Designing an antibody Fv against a HicA family toxin

An arginine projects from a helix at the heart of this site, where the starting antibody meets it with both acidic and nonpolar side chains. It belongs to the target, a type II toxin-antitoxin system HicA family toxin from Candidatus Paceibacterota.

Target sequence: MGNLPRKRKKILAVLECLGFVLDVGTGRGGHYKYRHPSRVPIVDNQRPFIMVPRHDFEHGNLHQIIERELMCFGFSKKEIKDCC

Starting Fv: VH: QVQLQQPGAELVMPGASVKLSCKASGYTFTNSFMHWVKQRPGEGLEWIGEIFVVLGFTNDNQKFKGKATLTVDKSSSTAYMQLSSLTSEDSAVYYCAREQMGEFFTLAMDYWGQGTSVTVSS VL: DIQMTQSPSSLSASLGGKVTITCKASQDIDDSLAWYQHKPGKGPRLLIHYADTLFPGIPSRFSGSGSGRDYSFSISNLEPVDIATYYCLQTDDPWTFGAGTKLELK

In silico complex, binder last:
């Protein structure tokens, strides 16, 4: 079960490759908050940031939720895969 | 009340093309993917592909590359699938189905049309 | 591509009884699984997504469980309206259905 898309470290690397930047001083409750300096959501009611747990996980569908969130910022599946 | 309206039937000639429609209502069309699914008589369900409505980005099952083309018309809240070079193997029911994006990600096809029965005559 | 092995292909059960259907994925799909009910002449109906989460409006006699590669779906207190074909769907691209399970009442 410990594959590429589920591990926090790899998810953070994808966010950084796509240009997201850690929002220092606003992340609370065991999560990091990542913002994109030039992208805004293109889907109504998508938050203008992505939350990532501060500790590694090996369970659940976090990778799919984050992929869909990235698409709500206008990234294609190919662009996301290119950063994996 | 989410609704996806599809024509009930299409009769088409071999070698021709057909463009199937799926008119959406009751939700924000651009906050969604539209998926398409095939079912041949007596067989199971087969995923054809998806289109992210707001940007028109598609992701198709490789099996249907060159066969199916997905588009949207945002102004009419209508999704389309064109099937080309029709053969008897394309005779099936074709469903459109929504996947909700944004605040409530479903990660599943949550609402479906009633299907369009395509018959490719000889 | 991820293959879904759905079992059984058909089953017969009594009103008020319980049935269980399974799907096994060819690789770990991390709860990216849905269950559908399909009746002839209608579009499929979403019952469960995220492997175990009931879709709004679905009765609690439907349930799902599992993780990794192995997933189960159950219907308790069977009713005549439950006669249908049931499919699992994995949503870790490309999306793939199981072959289906036809449920009949004794």
């Amino acid at each position: 079960m410990g594959n590429l898309p589920r591990k926090r470290k790899k998810i953070l690397a994808v966010l950084e490759c796509l240009g997201f930047v850690l929002d220092v001083g606003t992340g609370r409750g065991g999560h990091y908050k990542y913002r994109h300096p030039s992208r805004v959501p293109i889907v109504d009611n998508q938050r203008p940031f992505i939350m990532v747990p501060r500790h590694d996980f090996e369970h659940g569908n976090l990778h799919q939720i984050i992929e869909r969130e990235l698409m709500c910022f206008g990234f294609s599946k190919k662009e996301i895969k290119d950063c994996c | 009340q989410v609704q996806l309206q599809q024509p009930g039937a299409e009769l088409v000639m071999p070698g021709a093309s057909v463009k199937l429609s799926c008119k959406a209502s009751g939700y924000t069309f651009t906050n969604s993917f539209m998926h398409w699914v095939k079912q041949r008589p007596g067989e199971g369900l087969e995923w054809i592909g998806e289109i992210f409505v707001v940007l028109g980005f598609t992701n198709d099952n490789q099996k249907f590359k060159g066969k199916a083309t997905l588009t949207v018309d945002k102004s009419s809240s209508t999704a389309y699938m064109q099937l080309s070079s029709l053969t008897s193997e394309d005779s099936a029911v074709y469903y459109c189905a929504r996947e909700q994006m944004g605040e409530f990600f479903t990660l599943a096809m949550d609402y479906w049309g009633q299907g369009t029965s395509v018959t490719v005559s000889s | 591509d991820i293959q879904m092995t759905q079992s059984p292909s058909s089953l017969s059960a009594s009103l008020g009884g319980k049935v269980t259907i399974t799907c096994k994925a060819s690789q770990d799909i991390d709860d990216s699984l849905a269950w559908y009910q399909h009746k002839p002449g209608k579009g499929p109906r979403l019952l469960i997504h995220y492997a175990d989460t009931l879709f709004p409006g679905i009765p609690s006699r439907f349930s799902g469980s599992g993780s990794g590669r192995d997933y189960s779906f159950s219907i308790s207190n069977l009713e005549p309206v439950d006669i249908a074909t049931y499919y699992c769907l994995q949503t870790d691209d490309p999306w793939t259905f199981g072959a289906g399970t036809k449920l009949e009442l004794k």

All structures and outcomes here come from computation, not from measurement. Binder residues carry H: or L: for the heavy or light chain, target residues have no prefix, and numbering runs sequentially along each chain. The arginine is Arg68, which forms salt bridges with H:Glu50 and H:Glu99 and lies against H:Phe33, H:Met101 and H:Phe105. Each round makes one mutation in the current lead, the best design so far.

Round 1. What does H:Phe57Trp, a larger aromatic residue in CDR-H2, do?

Result: Predicted binding is stronger, and this variant becomes the current lead. The phenylalanine rests on Ser76, whereas tryptophan spans Gly74, Phe75 and Ser76. Nearby H:Leu55 gives up its contact with Gly74, but the broader ring probably more than compensates by covering this target loop.

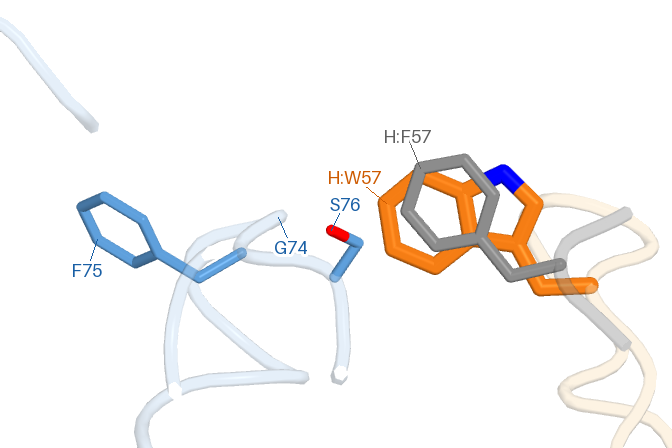
H:Phe57Trp is shown with the old side chain in gray, the new one in orange, and target residues Gly74, Phe75 and Ser76 in blue. Here and below, any dashes link polar atoms that lie close in one sampled model; the discussion ignores those that don't recur across predictions.

Round 2. How does the design fare with L:Asp92Gly, which removes a side chain from CDR-L3?

Result: Predicted binding is essentially unchanged, so the aspartate stays. It only grazes Gly2, Arg6 and Gln64, and glycine still grazes Gln64. Such marginal contacts seem to leave little to lose.

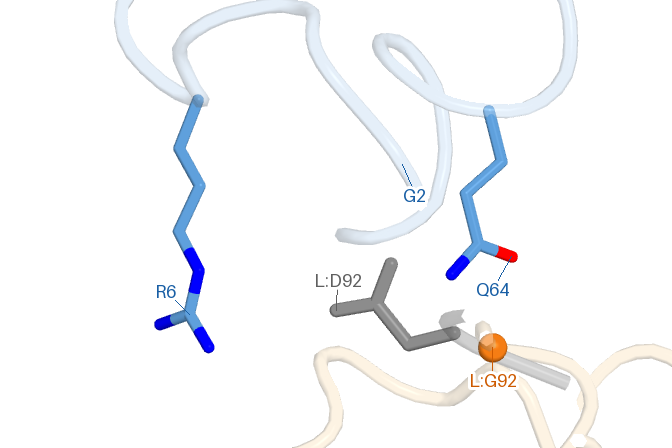
L:Asp92Gly is shown with target residues Gly2, Arg6 and Gln64.

Round 3. What follows when L:Asp31Ser takes a negative charge out of CDR-L1?

Result: The variant is predicted to bind about as well as the current lead and is not kept. A faint contact with Gly60 and Asn61 gives way to an equally faint one with His59, suggesting that either small polar residue suits this edge of the site.

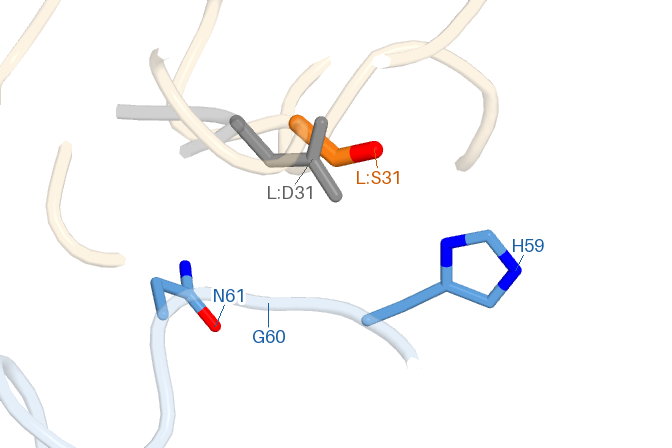
L:Asp31Ser appears beside target residues His59, Gly60 and Asn61.

Round 4. What is the effect of H:Phe105Asp, exchanging a ring for an acid in CDR-H3?

Result: The mutation is expected to hurt and is dropped. Phenylalanine lies along the target helix at Arg68, Glu69 and Cys72, while aspartate hardly reaches Arg68 and forms no salt bridge. Elsewhere, H:Asn31 loses its contact with Val43 and its hydrogen bond to Asp44, and H:Glu50 loses its salt bridge to Lys77. Lost packing is a likely cause, perhaps compounded by repulsion from Glu69.

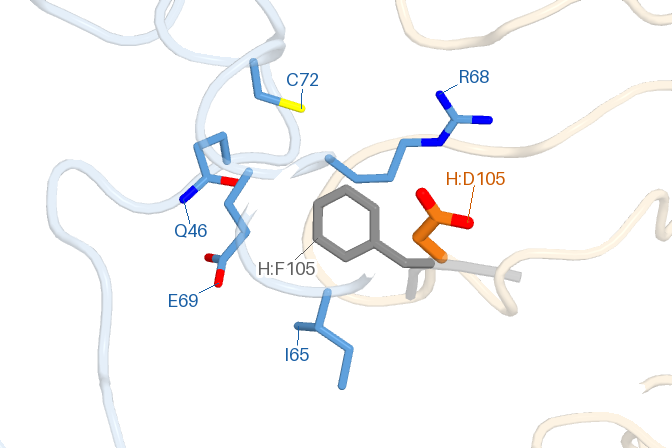
H:Phe105Asp is drawn with target residues including Arg68, Glu69 and Cys72.

Round 5. How does H:Leu107Lys, adding a positive charge to CDR-H3, compare?

Result: Predicted binding is weaker, and leucine is retained. Leucine fits against Gln64, Ile65 and Arg68. Lysine keeps only Arg68 and brings a like charge close to it, which probably adds repulsion to the loss of nonpolar contact. H:Phe105 also trades Glu69 and Cys72 for Ile65, and H:Asn31 loses Val43.

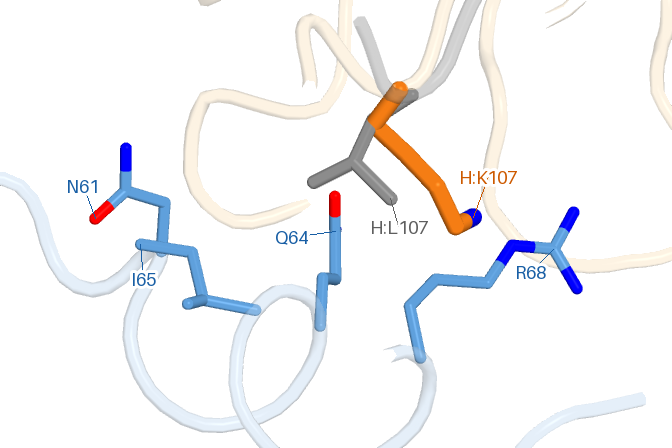
H:Leu107Lys is shown among target residues Asn61, Gln64, Ile65 and Arg68.

Round 6. What happens when H:Leu55Val shortens a nonpolar side chain in CDR-H2?

Result: Predicted binding is improved, and valine joins H:Trp57 in the current lead. Leucine sits against Ile42, whereas valine only brushes it, and H:Phe52 loses its own contact with Ile42. These contacts do not explain the gain.

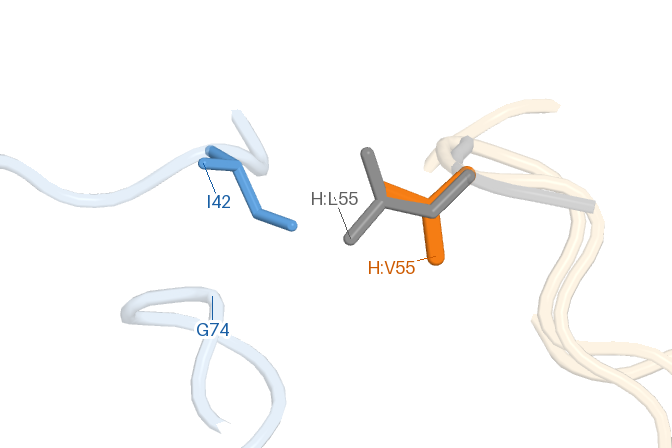
H:Leu55Val appears with target residues Ile42 and Gly74.

Round 7. What comes of H:Phe52Asp, which puts an acid in place of a CDR-H2 ring?

Result: Predicted binding is far weaker, and the current lead stands. Phenylalanine covers a hydrophobic patch formed by Val43, Met71 and Cys72. The variant cannot be placed reliably on the target, so its contacts are unknown. A short, charged group is plausibly a poor match for the patch, since it would have to shed water without gaining a polar partner.

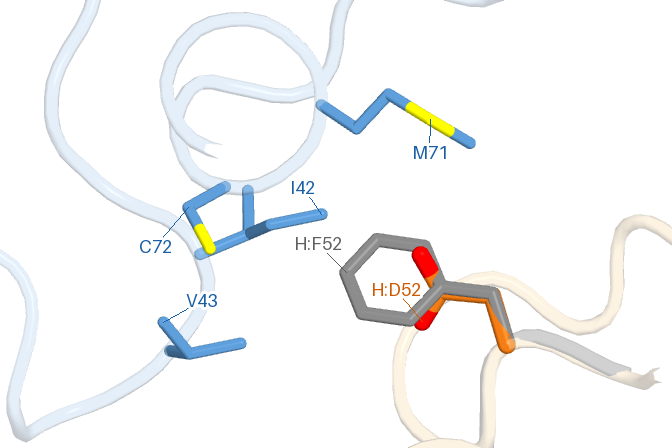
H:Phe52Asp is laid onto the earlier design's pose, with target residues Ile42, Val43, Met71 and Cys72.

Round 8. How does the design respond to L:Tyr50Lys in CDR-L2?

Result: Predicted binding is about the same, and tyrosine stays. Both side chains lean on Asn61. Hydrogen bonds appear from L:Thr91 to Gln64 and from L:Asp92 to His63, and H:Asn59 meets Lys77, while L:Asp30 loses Gly60. Together these shifts bring no clear advantage.

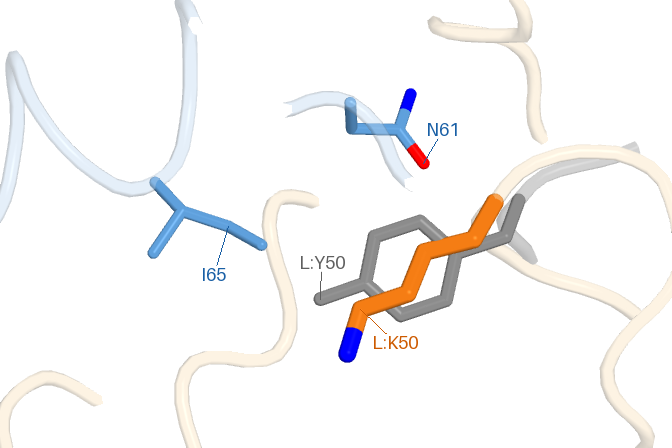
L:Tyr50Lys is drawn beside target residues Asn61 and Ile65.

Round 9. What does H:Phe105Arg, a long basic side chain in CDR-H3, do?

Result: It is expected neither to help nor to hurt, so phenylalanine remains. Arginine gives up the ring's contacts with Arg68 and Cys72 but lies against Glu69 and forms a salt bridge with it. H:Phe52 also regains Ile42, and L:Tyr50 reaches His59. The charge pairing may offset the lost packing, which aspartate at this position cannot do.

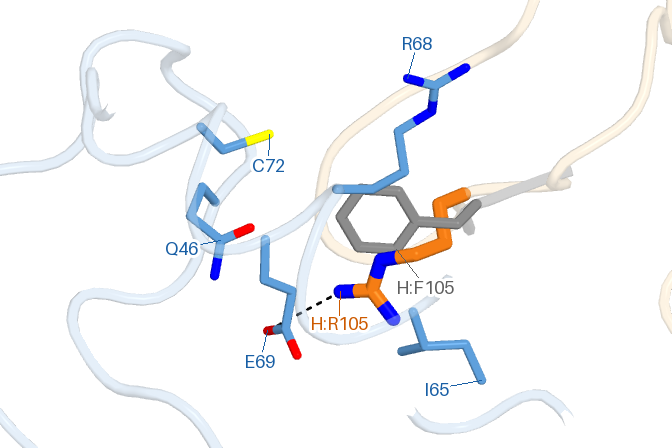
H:Phe105Arg is shown with target residues including Arg68, Glu69 and Cys72.

Round 10. What is the outcome of L:Thr91Glu, a longer, acidic residue in CDR-L3?

Result: The variant is predicted to bind more weakly and is set aside. Threonine only skims Gln64, while glutamate makes a backbone hydrogen bond to it, with no evident partner for the new charge. In the heavy chain, H:Asn31 loses its hydrogen bond to Asp44 and its contact with Asn45, and H:Met101 loses its backbone hydrogen bond to Asn45. These losses may outweigh new packing of H:Asn31 against Asp44 and H:Asn59 against Lys77.

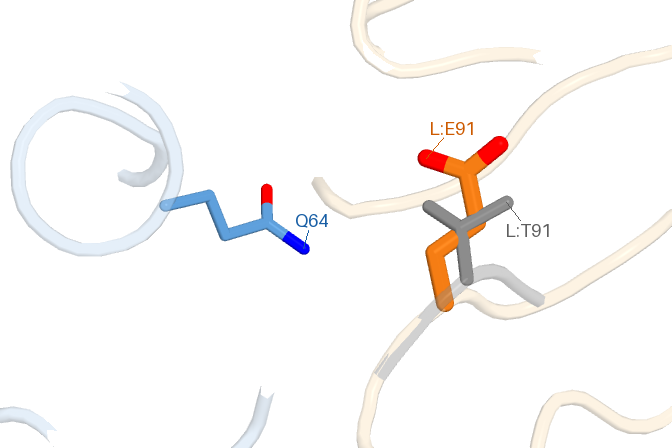
L:Thr91Glu appears next to target residue Gln64.

Round 11. How does L:Tyr50Met, a flexible nonpolar residue in CDR-L2, fare?

Result: Predicted binding is effectively unchanged, and the mutation is not adopted. Methionine rests on Asn61 as tyrosine does, though L:Asp31 loses a hydrogen bond to the Gly60 backbone. Taken with the lysine variant, this suggests that the Asn61 contact does not require a ring.

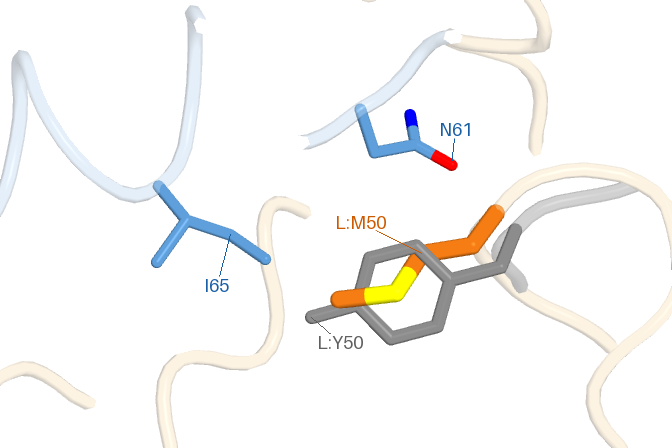
L:Tyr50Met is shown with target residues Asn61 and Ile65.

Round 12. What happens when L:Asp30Tyr exchanges an acid for a ring in CDR-L1?

Result: The variant is predicted to bind more tightly and becomes the current lead. Aspartate contacts Arg6, Gly60 and His63, with a salt bridge to Arg6 and a backbone-to-backbone hydrogen bond with Asn61. Tyrosine keeps only the packing against Arg6 and His63. Elsewhere, H:Phe105 gains Ile65 and L:Tyr50 gains Gly60, while H:Leu107 loses Arg68 and L:Asp31 loses its hydrogen bond to Gly60. A flat ring may suit the planar arginine and histidine groups well enough to outweigh the salt bridge, although the surrounding shifts could also contribute.

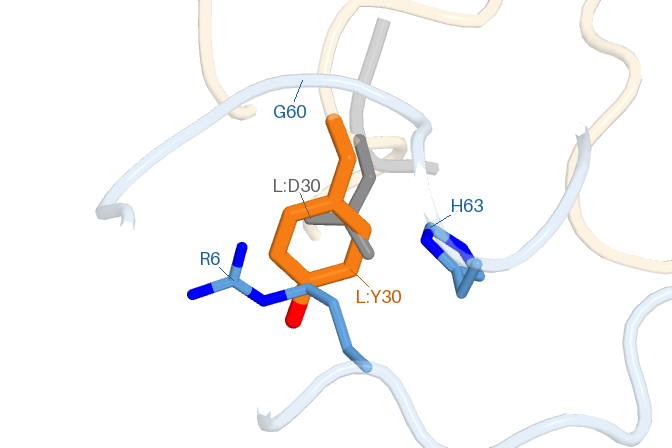
L:Asp30Tyr is drawn with target residues Arg6, Gly60 and His63.

Round 13. What follows from H:Asn59Ile, which turns a polar CDR-H2 position nonpolar?

Result: Predicted binding is reduced, so asparagine stays. It makes only glancing contact with Met1 and Lys77, whereas isoleucine settles against Lys77, and H:Phe105 loses Ile65. A hydrophobic group may be a poor neighbor for the charged lysine, but the contacts give no firm explanation.

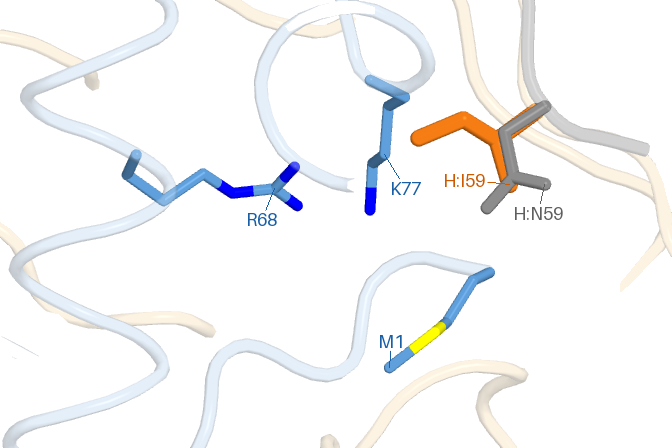
H:Asn59Ile appears with target residues Met1, Arg68 and Lys77.

Round 14. How does H:Phe52Met, swapping one hydrophobic residue for another in CDR-H2, compare?

Result: This mutation is expected to hurt and is not carried forward. Methionine holds on to Met71 but misses Val43 and Cys72, and H:Met101 loses its contact with Arg68. Since aspartate also falls short here, the patch appears to favor the breadth of a ring as well as its nonpolar character.

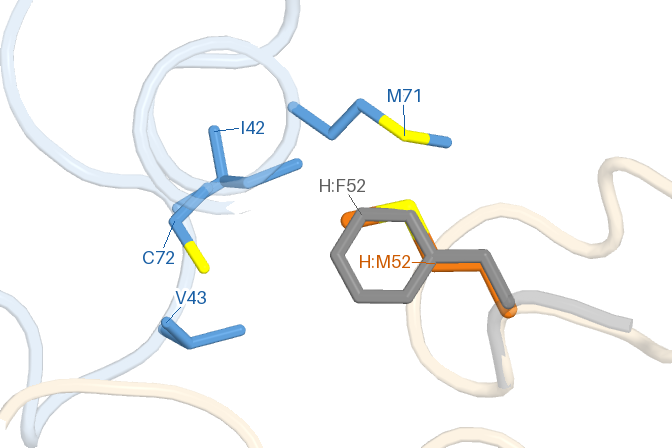
H:Phe52Met is shown among target residues Ile42, Val43, Met71 and Cys72.

Round 15. What is the effect of H:Phe104Asp, replacing a CDR-H3 ring with an acid?

Result: Predicted binding is about the same, and the current lead is kept. Neither residue makes lasting contact with the target, which probably explains why a substitution that is costly at H:Phe52 and H:Phe105 is tolerated here.

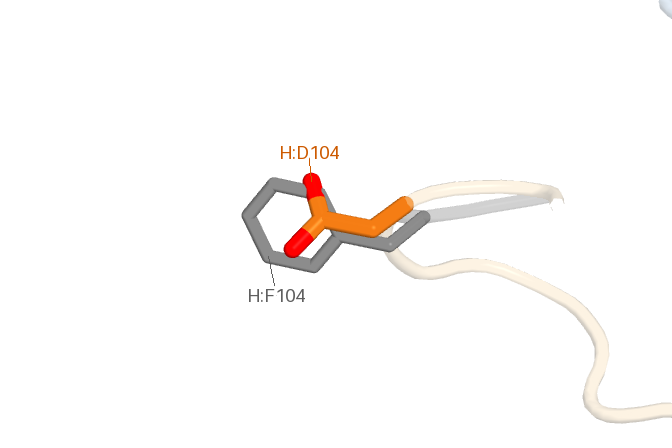
H:Phe104Asp is shown with no target residue near enough to be drawn.

The best design overall comes from round 12 and carries H:Phe57Trp, H:Leu55Val and L:Asp30Tyr. Its predicted binding is far stronger than that of the starting Fv, and its interface is modelled with confidence.

Final Fv: VH: QVQLQQPGAELVMPGASVKLSCKASGYTFTNSFMHWVKQRPGEGLEWIGEIFVVVGWTNDNQKFKGKATLTVDKSSSTAYMQLSSLTSEDSAVYYCAREQMGEFFTLAMDYWGQGTSVTVSS VL: DIQMTQSPSSLSASLGGKVTITCKASQDIYDSLAWYQHKPGKGPRLLIHYADTLFPGIPSRFSGSGSGRDYSFSISNLEPVDIATYYCLQTDDPWTFGAGTKLELK

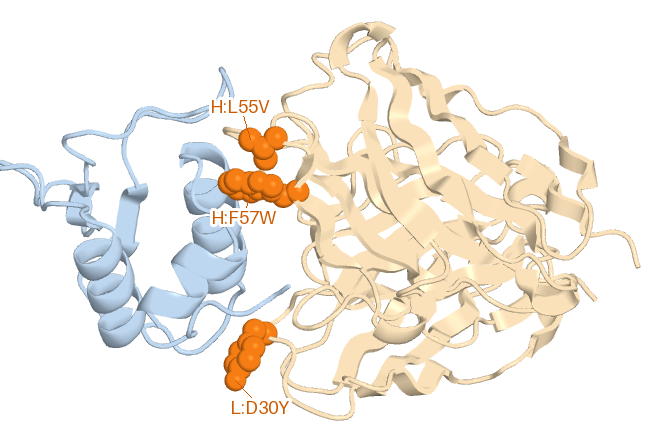
The whole final complex has the target in pale blue, the binder in pale orange, and the side chains that differ from the start as orange spheres.

Against this target, the predictions favor aromatic and nonpolar coverage around a charge-paired Arg68. H:Glu50 and H:Glu99 supply the salt bridges and H:Phe33 and H:Met101 flank the arginine, though none of these is tested by mutation. Hydrogen bonds to Asp44, Asn45 and Gln64 complete the modelled interface.

Among the residues tried, the predictions favor the ring of H:Phe52 over Val43, Met71 and Cys72, the larger H:Trp57 along Gly74 to Ser76, and L:Tyr30 against Arg6 and His63. They prefer uncharged H:Leu107 beside Gln64 and Ile65 and, for unclear reasons, the smaller H:Val55. Near Glu69, either H:Phe105 or an arginine serves, while L:Asp31, L:Tyr50, L:Asp92 and H:Phe104 tolerate the replacements tried.

The changes to avoid, as predicted, are removing the ring of H:Phe52, putting an acid in place of H:Phe105 or L:Thr91, replacing polar H:Asn59 with isoleucine, and bringing a positive charge up to Arg68 from the position of H:Leu107.